Fitting a Minibinder to a Bacterial Four-Helix Bundle

How does a small protein hold on to a surface where oily side chains lie among acids and bases? It has to cover the nonpolar patches while offering partners to the polar groups it takes away from water. That is the problem a bacterial four-helix bundle protein poses for this series of variants of a 66-residue minibinder. All structures and binding effects here are predictions, and nothing has been measured.

The target sequence: MTKLTPMSANSDKPFDLEERTAVFGEQVIDFAKEIPKNEVTKPLISQIVRSGTSVGANYVEADDAVSNKEFRNKIATCKKEARETKHWCRMIVRAAPEMREKAKPLWQEAKELHLIFAAIHRSRSE

The starting binder sequence: VDVDKLSKAQRKEFVAFTVKLAPKVKSEQPQILANPTDGSGKQEERQERAFSAIVQREFRKYLAAQ

Modelled complex:
């Protein structure tokens, strides 16, 4: 029972999903600051900052949800924003290929978060 | 697991359980980030279903042992 708490034993990673998604948003912000600014990248920068920081913002609302319906709705949004952030990573690497190595860990984390939210969102269907 | 039927405490446990079981993603990012047609969408859906199935199975076991 106690091993399932967010704080149970892991010292190398954010201990709970709220902290993990907040750190993700910070990593997106740091990544965005390094993207060369031109007329192609500027709108992409705006998009990834919005989607990347929205993951944690919506997770805070999910964690505070009064009903399970509200919880599922907010988790669905977290899932959508994580998937969208993966898309913007791909667009940014196309627009600014020098960002590829810095985009890799961000894409990896966005994919992991998307998997987590997809699993949380998935109702028992069969 | 029906999220709509979990207690708030079980909901928090389910979230923690899912996070703990999440696979570490070691992807071939250069190919995916450079080539939009690598079939990644189908593979991602398969990965999502597989992970969800693992989480559902393991959490049911956990609840049954309570």
């Amino acid at each position: 029972m106690t091993k399932l708490t967010p704080m149970s034993a892991n010292s190398d990673k954010p201990f709970d999903l709220e902290e993990r998604t907040a750190v993700f948003g910070e990593q997106v912000i740091d990544f965005a600051k390094e993207i060369p600014k031109n007329e192609v990248t500027k709108p992409l920068i705006s998009q990834i900052v919005r989607s990347g920081t929205s993951v944690g913002a919506n997770y805070v609302e999910a964690d505070d949800a009064v009903s399970n319906k509200e919880f599922r709705n907010k988790i669905a949004t977290c899932k959508k924003e994580a998937r969208e952030t993966k898309h913007w990573c791909r667009m940014i690497v196309r627009a600014a290929p020098e960002m590829r190595e810095k985009a890799k860990p961000l894409w990896q984390e966005a994919k992991e978060l998307h998997l987590i939210f997809a699993a949380i969102h998935r109702s028992r269907s069969e | 697991v029906d999220v709509d039927k979990l207690s708030k405490a079980q909901r928090k446990e389910f979230v923690a359980f899912t996070v703990k079981l999440a696979p570490k993603v070691k992807s071939e990012q250069p190919q995916i980030l450079a080539n939009p047609t690598d079939g990644s969408g189908k593979q991602e859906e398969r990965q999502e279903r597989a992970f969800s199935a693992i989480v559902q199975r393991e959490f049911r076991k956990y609840l049954a042992a309570q």

Each design is made from the best so far, the incumbent, and compared with it. Replacements carry forward only when their design becomes the incumbent.

1. What do K8V, R11Y and L33P do to the starting binder? Computed binding goes down. Arg11, in the binder's first helix, hydrogen-bonds to target Asn68 and the backbone of Ala65, whereas tyrosine keeps only the contact with target Phe71. Binder position 8 gives up a glancing touch, loop position 33 moves from target Trp107 to Arg90, and the binder shifts. The lost hydrogen bonds are plausible culprits, though no replacement is isolated.

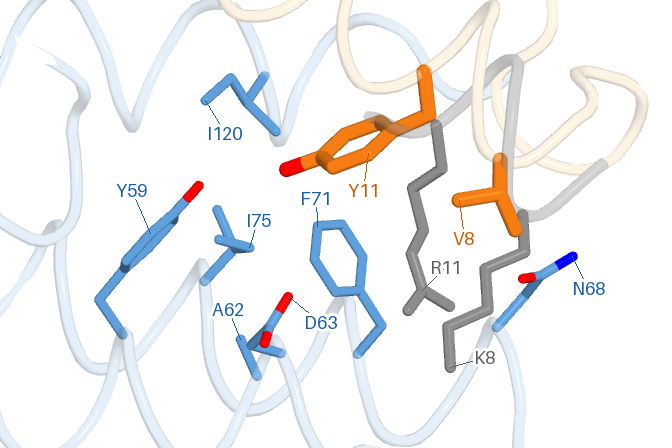
R11Y and K8V near target Asp63, Asn68 and Phe71, with old side chains gray, new ones orange and target residues blue. These views use one predicted model apiece and draw its polar contacts as dashes; the text goes by what most predictions agree on, which may be fewer bonds.

2. What about N35R, in the binder's connecting loop? Predicted binding is essentially unchanged. The asparagine has no lasting partner, while arginine lies against target Arg90. Repulsion between the positive charges may cancel the benefit of added contact.

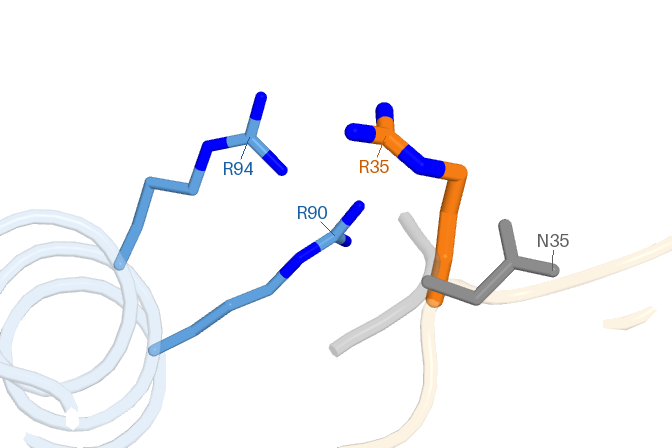
N35R with target Arg90 and Arg94.

3. Does the neighboring replacement P36S matter? Computed binding holds about level. The proline's backbone hydrogen-bonds to target Arg90, and serine makes no persistent contact. That bond may be worth little, or a new one from binder Gln56 to the backbone of target Ser123 may compensate.

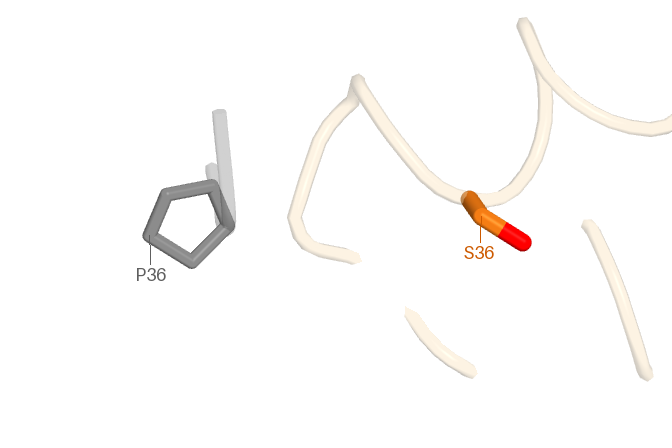
P36S, with the old binder laid onto the new pose.

4. How do E13R, F14L and Q47H fare together? Predicted binding is weaker. Binder position 13 stays clear of the target either way. Leucine only grazes target Ile120, where the larger Phe14 rests, and histidine in the second helix loses Gln47's hydrogen bond to target Lys111. Either loss could be responsible.

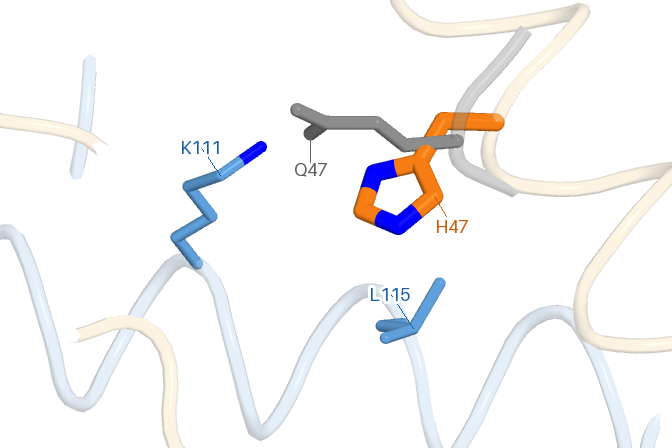
Q47H with target Lys111 and Leu115.

5. What follows from R11H, K12N and Q56V? Computed binding goes down sharply. Histidine stays against target Phe71 and bonds to Arg124, but abandons Ala65 and Asn68. Binder Asn12 cannot keep lysine's salt bridge to target Asp63, Val56 loses a faint touch on target Ala119, and the binder repositions. Removing adjacent positive charges beside an acidic patch is probably costly.

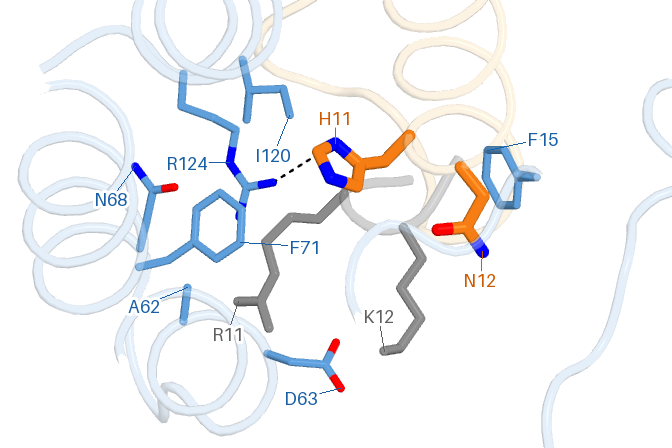
R11H and K12N with target Asp63, Asn68, Phe71 and Arg124.

6. What does L6M do in the binder's opening loop? It is predicted to boost binding, and this design becomes the incumbent. Both residues bond to target Asn68 through their backbone, so the local contact explains little. The binder does resettle, however: its Arg11 reaches the backbone of target Ser67, its Val15 meets target Tyr59, and its Lys26 pairs with target Glu112. The benefit may be indirect.

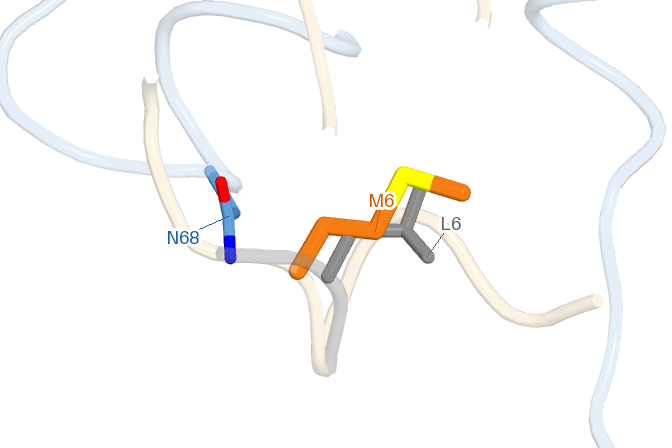
L6M beside target Asn68.

7. Where do D2Y, R11A and K12N lead? Predicted binding is much weaker. Binder position 2 trades a hydrogen bond with target Ser125 for simple contact. Alanine is too short for Arg11's network with target Ala65, Ser67 and Asn68, and position 12 loses its salt bridge to target Asp63. The binder shifts, consistent with the loss of an anchor.

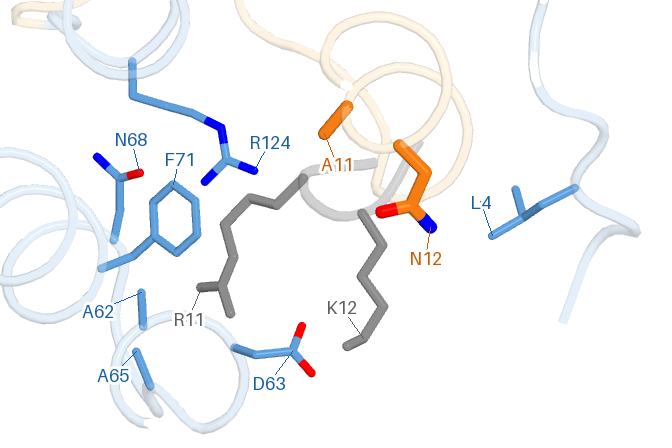
R11A and K12N with target Asp63, Ala65, Asn68 and Phe71.

8. How does N35R behave on this incumbent? Computed binding goes down. Binder Asn35 now nestles against target Trp107 and Lys111, and arginine finds no stable partner. A replacement that was neutral earlier apparently has something to lose in this pose.

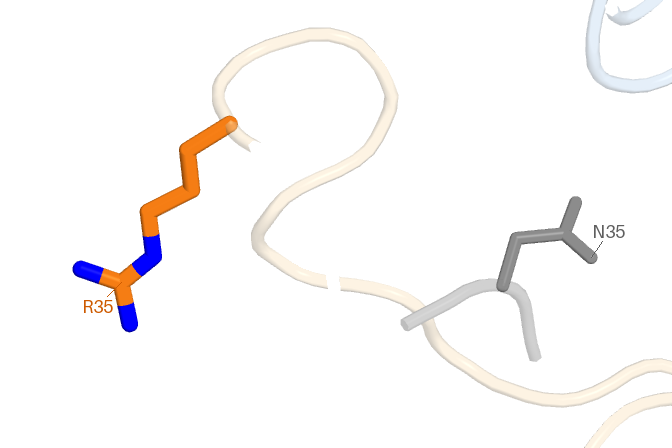
N35R, with the old binder superimposed on the new pose.

9. And N35P? This replacement is predicted to diminish binding. Proline touches target Arg90 in place of Trp107 and Lys111, and binder Leu33 leaves target Leu115. Proline's ring restricts the backbone and may bend the loop away from a useful seat.

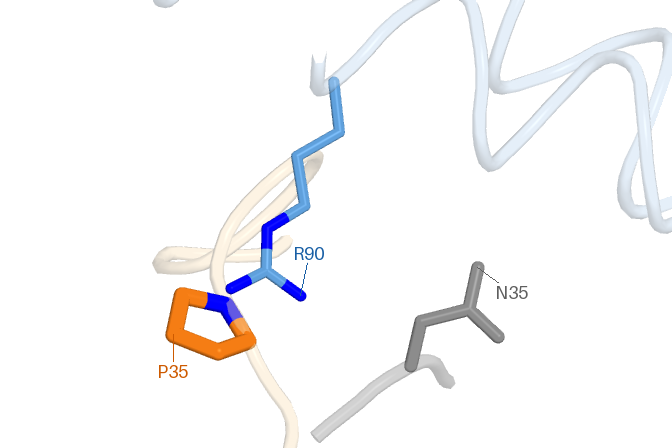
N35P with target Arg90, the old binder overlaid on the new pose.

10. What comes of K8R, K26A and L33N? Predicted binding is weaker. Binder position 8 skims the target either way, but Ala26 forfeits the salt bridge to target Glu112. Binder Asn33 loses leucine's contact with target Leu115 and its backbone bond to Gln108. Lost charge pairing and lost nonpolar cover may both contribute.

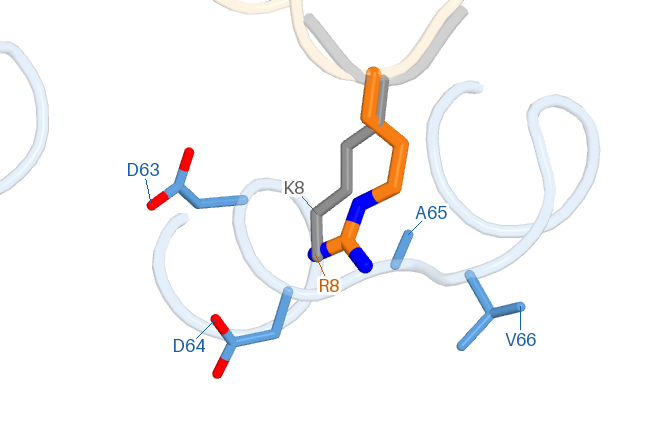
K8R with target Asp63, Asp64, Ala65 and Val66.

11. What is the effect of D4L, R11Y and R49Q? Computed binding goes down steeply. Binder Leu4 keeps a backbone bond to target Asn68 but loses aspartate's salt bridge to Arg72. Binder Tyr11 bonds to target Tyr59 instead of Ala65, Ser67 and Asn68. Glutamine at 49 removes a like charge near target Arg122, but any relief seems outweighed.

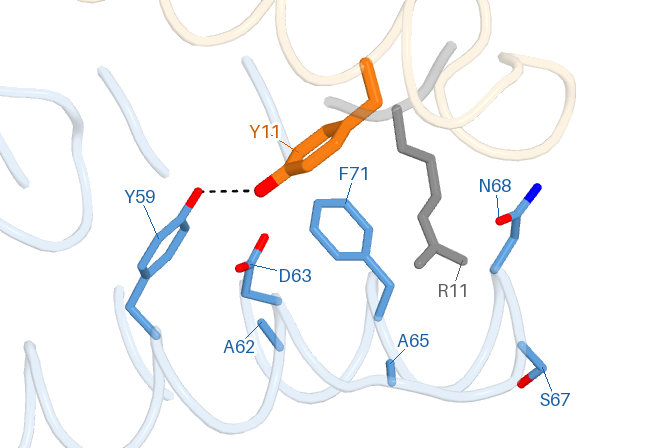
R11Y with target Tyr59, Ala65, Ser67, Asn68 and Phe71.

12. Does S52T, in the binder's second helix, make a difference? Predicted binding is stronger, giving a new incumbent. Both residues sit against target Ala119 and Arg122, and threonine's extra methyl group may fill that space better. Nearby, binder Val3 and Gln56 gain hydrogen bonds to target Ser123.

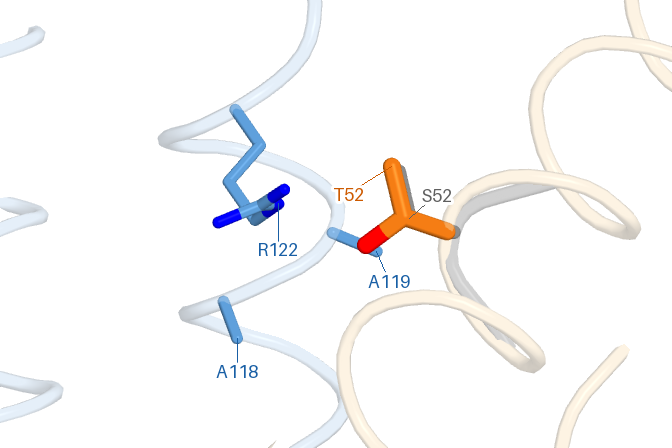
S52T with target Ala118, Ala119 and Arg122.

13. How about K8A, R11M and E44R? Together they are predicted to diminish binding greatly. Binder position 8 lets go of target Asp64, and Met11 reaches target Phe71 without arginine's hydrogen bonds. Binder Glu44 forms salt bridges with target Arg83, Lys86 and Lys111, so reversing its charge likely turns attraction into repulsion. The binder moves, and the blame cannot be apportioned.

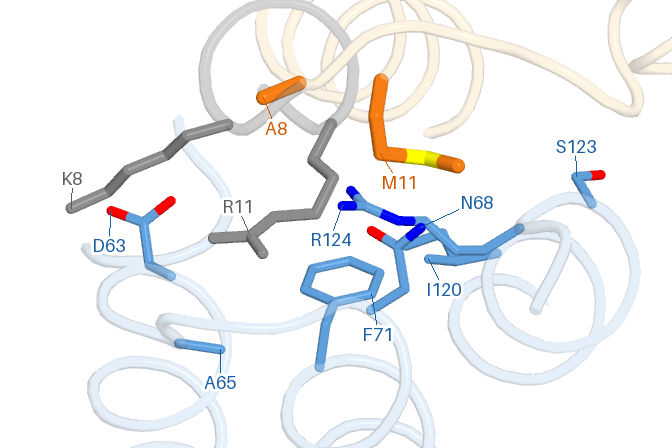
R11M and K8A with target Ala65, Asn68, Phe71, Ser123 and Arg124.

14. What happens with K12R, L33F and N35L? Computed binding goes up, and this design takes over as incumbent. Binder Arg12 preserves the salt bridge to target Asp63. In the loop, Phe33 keeps leucine's contacts with target Gln108, Glu112 and Leu115, while Leu35 touches target Lys111 as well as Trp107. Fuller nonpolar coverage may help, though no single replacement can claim the credit.

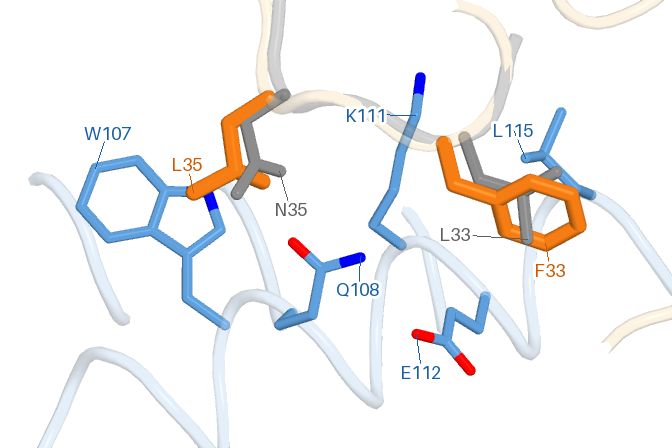
L33F and N35L with target Trp107, Gln108, Lys111, Glu112 and Leu115.

15. What does S27K do, late in the binder's first helix? Predicted binding stays about the same, and the incumbent stands. Neither serine nor lysine engages the target consistently, so the added charge presumably faces water.

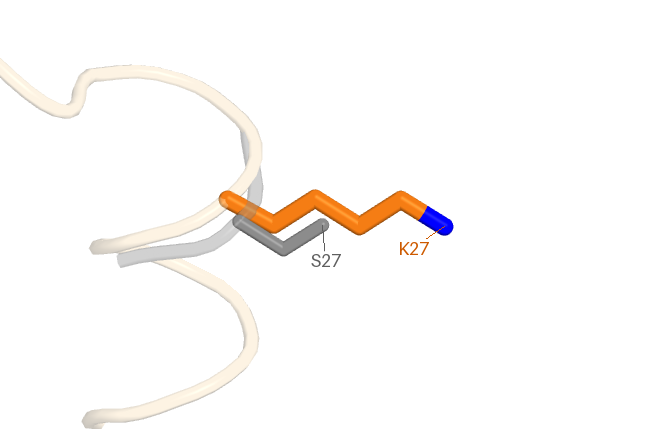
S27K on the binder.

16. What if S27K comes with L35R and Q56R? The combination is predicted to boost binding and becomes the incumbent. Binder Lys27 still has no partner, and Arg35 retains target Trp107 while releasing Lys111. Binder Arg56 stays against target Ser123, exchanging glutamine's hydrogen bond there for one to the backbone of Arg124. Since S27K alone is neutral, the gain probably lies with one or both of the others.

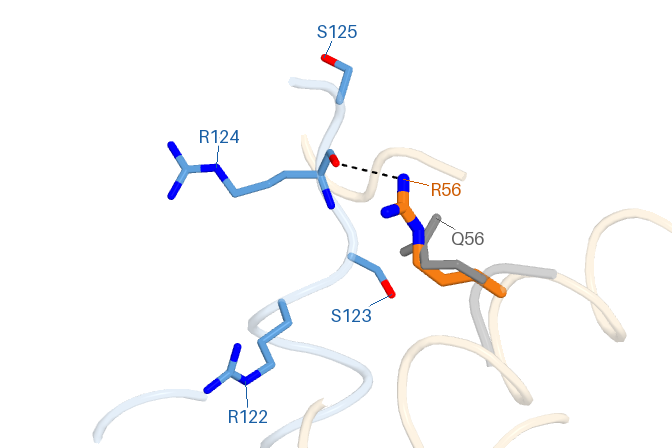
Q56R with target Arg122, Ser123, Arg124 and Ser125.

17. Does K24L, in the binder's first helix, change anything? Computed binding hardly moves, so the incumbent remains. Lysine merely brushes target Leu4 and leucine holds no contact, which suggests a peripheral position.

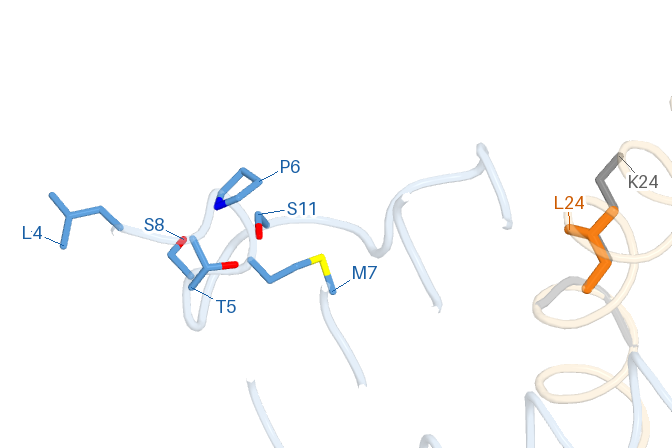
K24L with target Leu4, Thr5, Pro6 and Met7.

The best design overall is design 16, with predicted binding far stronger than the starting binder's. Relative to that binder, it carries L6M, K12R, S27K, L33F, N35R, S52T and Q56R.

Its sequence: VDVDKMSKAQRREFVAFTVKLAPKVKKEQPQIFARPTDGSGKQEERQERAFTAIVRREFRKYLAAQ

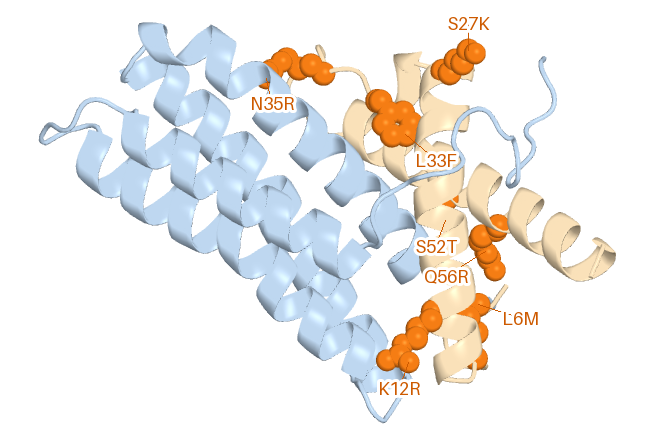
The whole final complex, with the target pale blue, the binder pale orange and side chains that differ from the start as orange spheres.

What, then, does this target want? The predictions favor arginine at binder position 11, lying against target Phe71 while bonding to Ala65, Ser67 and Asn68. Every design that replaces it has weaker predicted binding, although none replaces it alone. They also favor complementary charges: bases at binder positions 12 and 26 for target Asp63 and Glu112, and acids at 4 and 44 for target Arg72 and the Arg83 and Lys86 patch.

The modelled nonpolar core sets binder Phe14, Val15, Val19 and Phe51 against target Leu17, Leu115, Ile116 and Ile120, though of these binder residues only Phe14 is varied. Methionine at binder position 6 and threonine at 52 are each favored individually, while a large nonpolar residue at 33 and arginine at 56 have support only in combinations. Position 35 seems to accept different side chains provided that, in the later pose, they stay on target Trp107. The predictions argue against breaking the salt bridges, putting a positive charge at 44, or introducing proline at 33 or 35.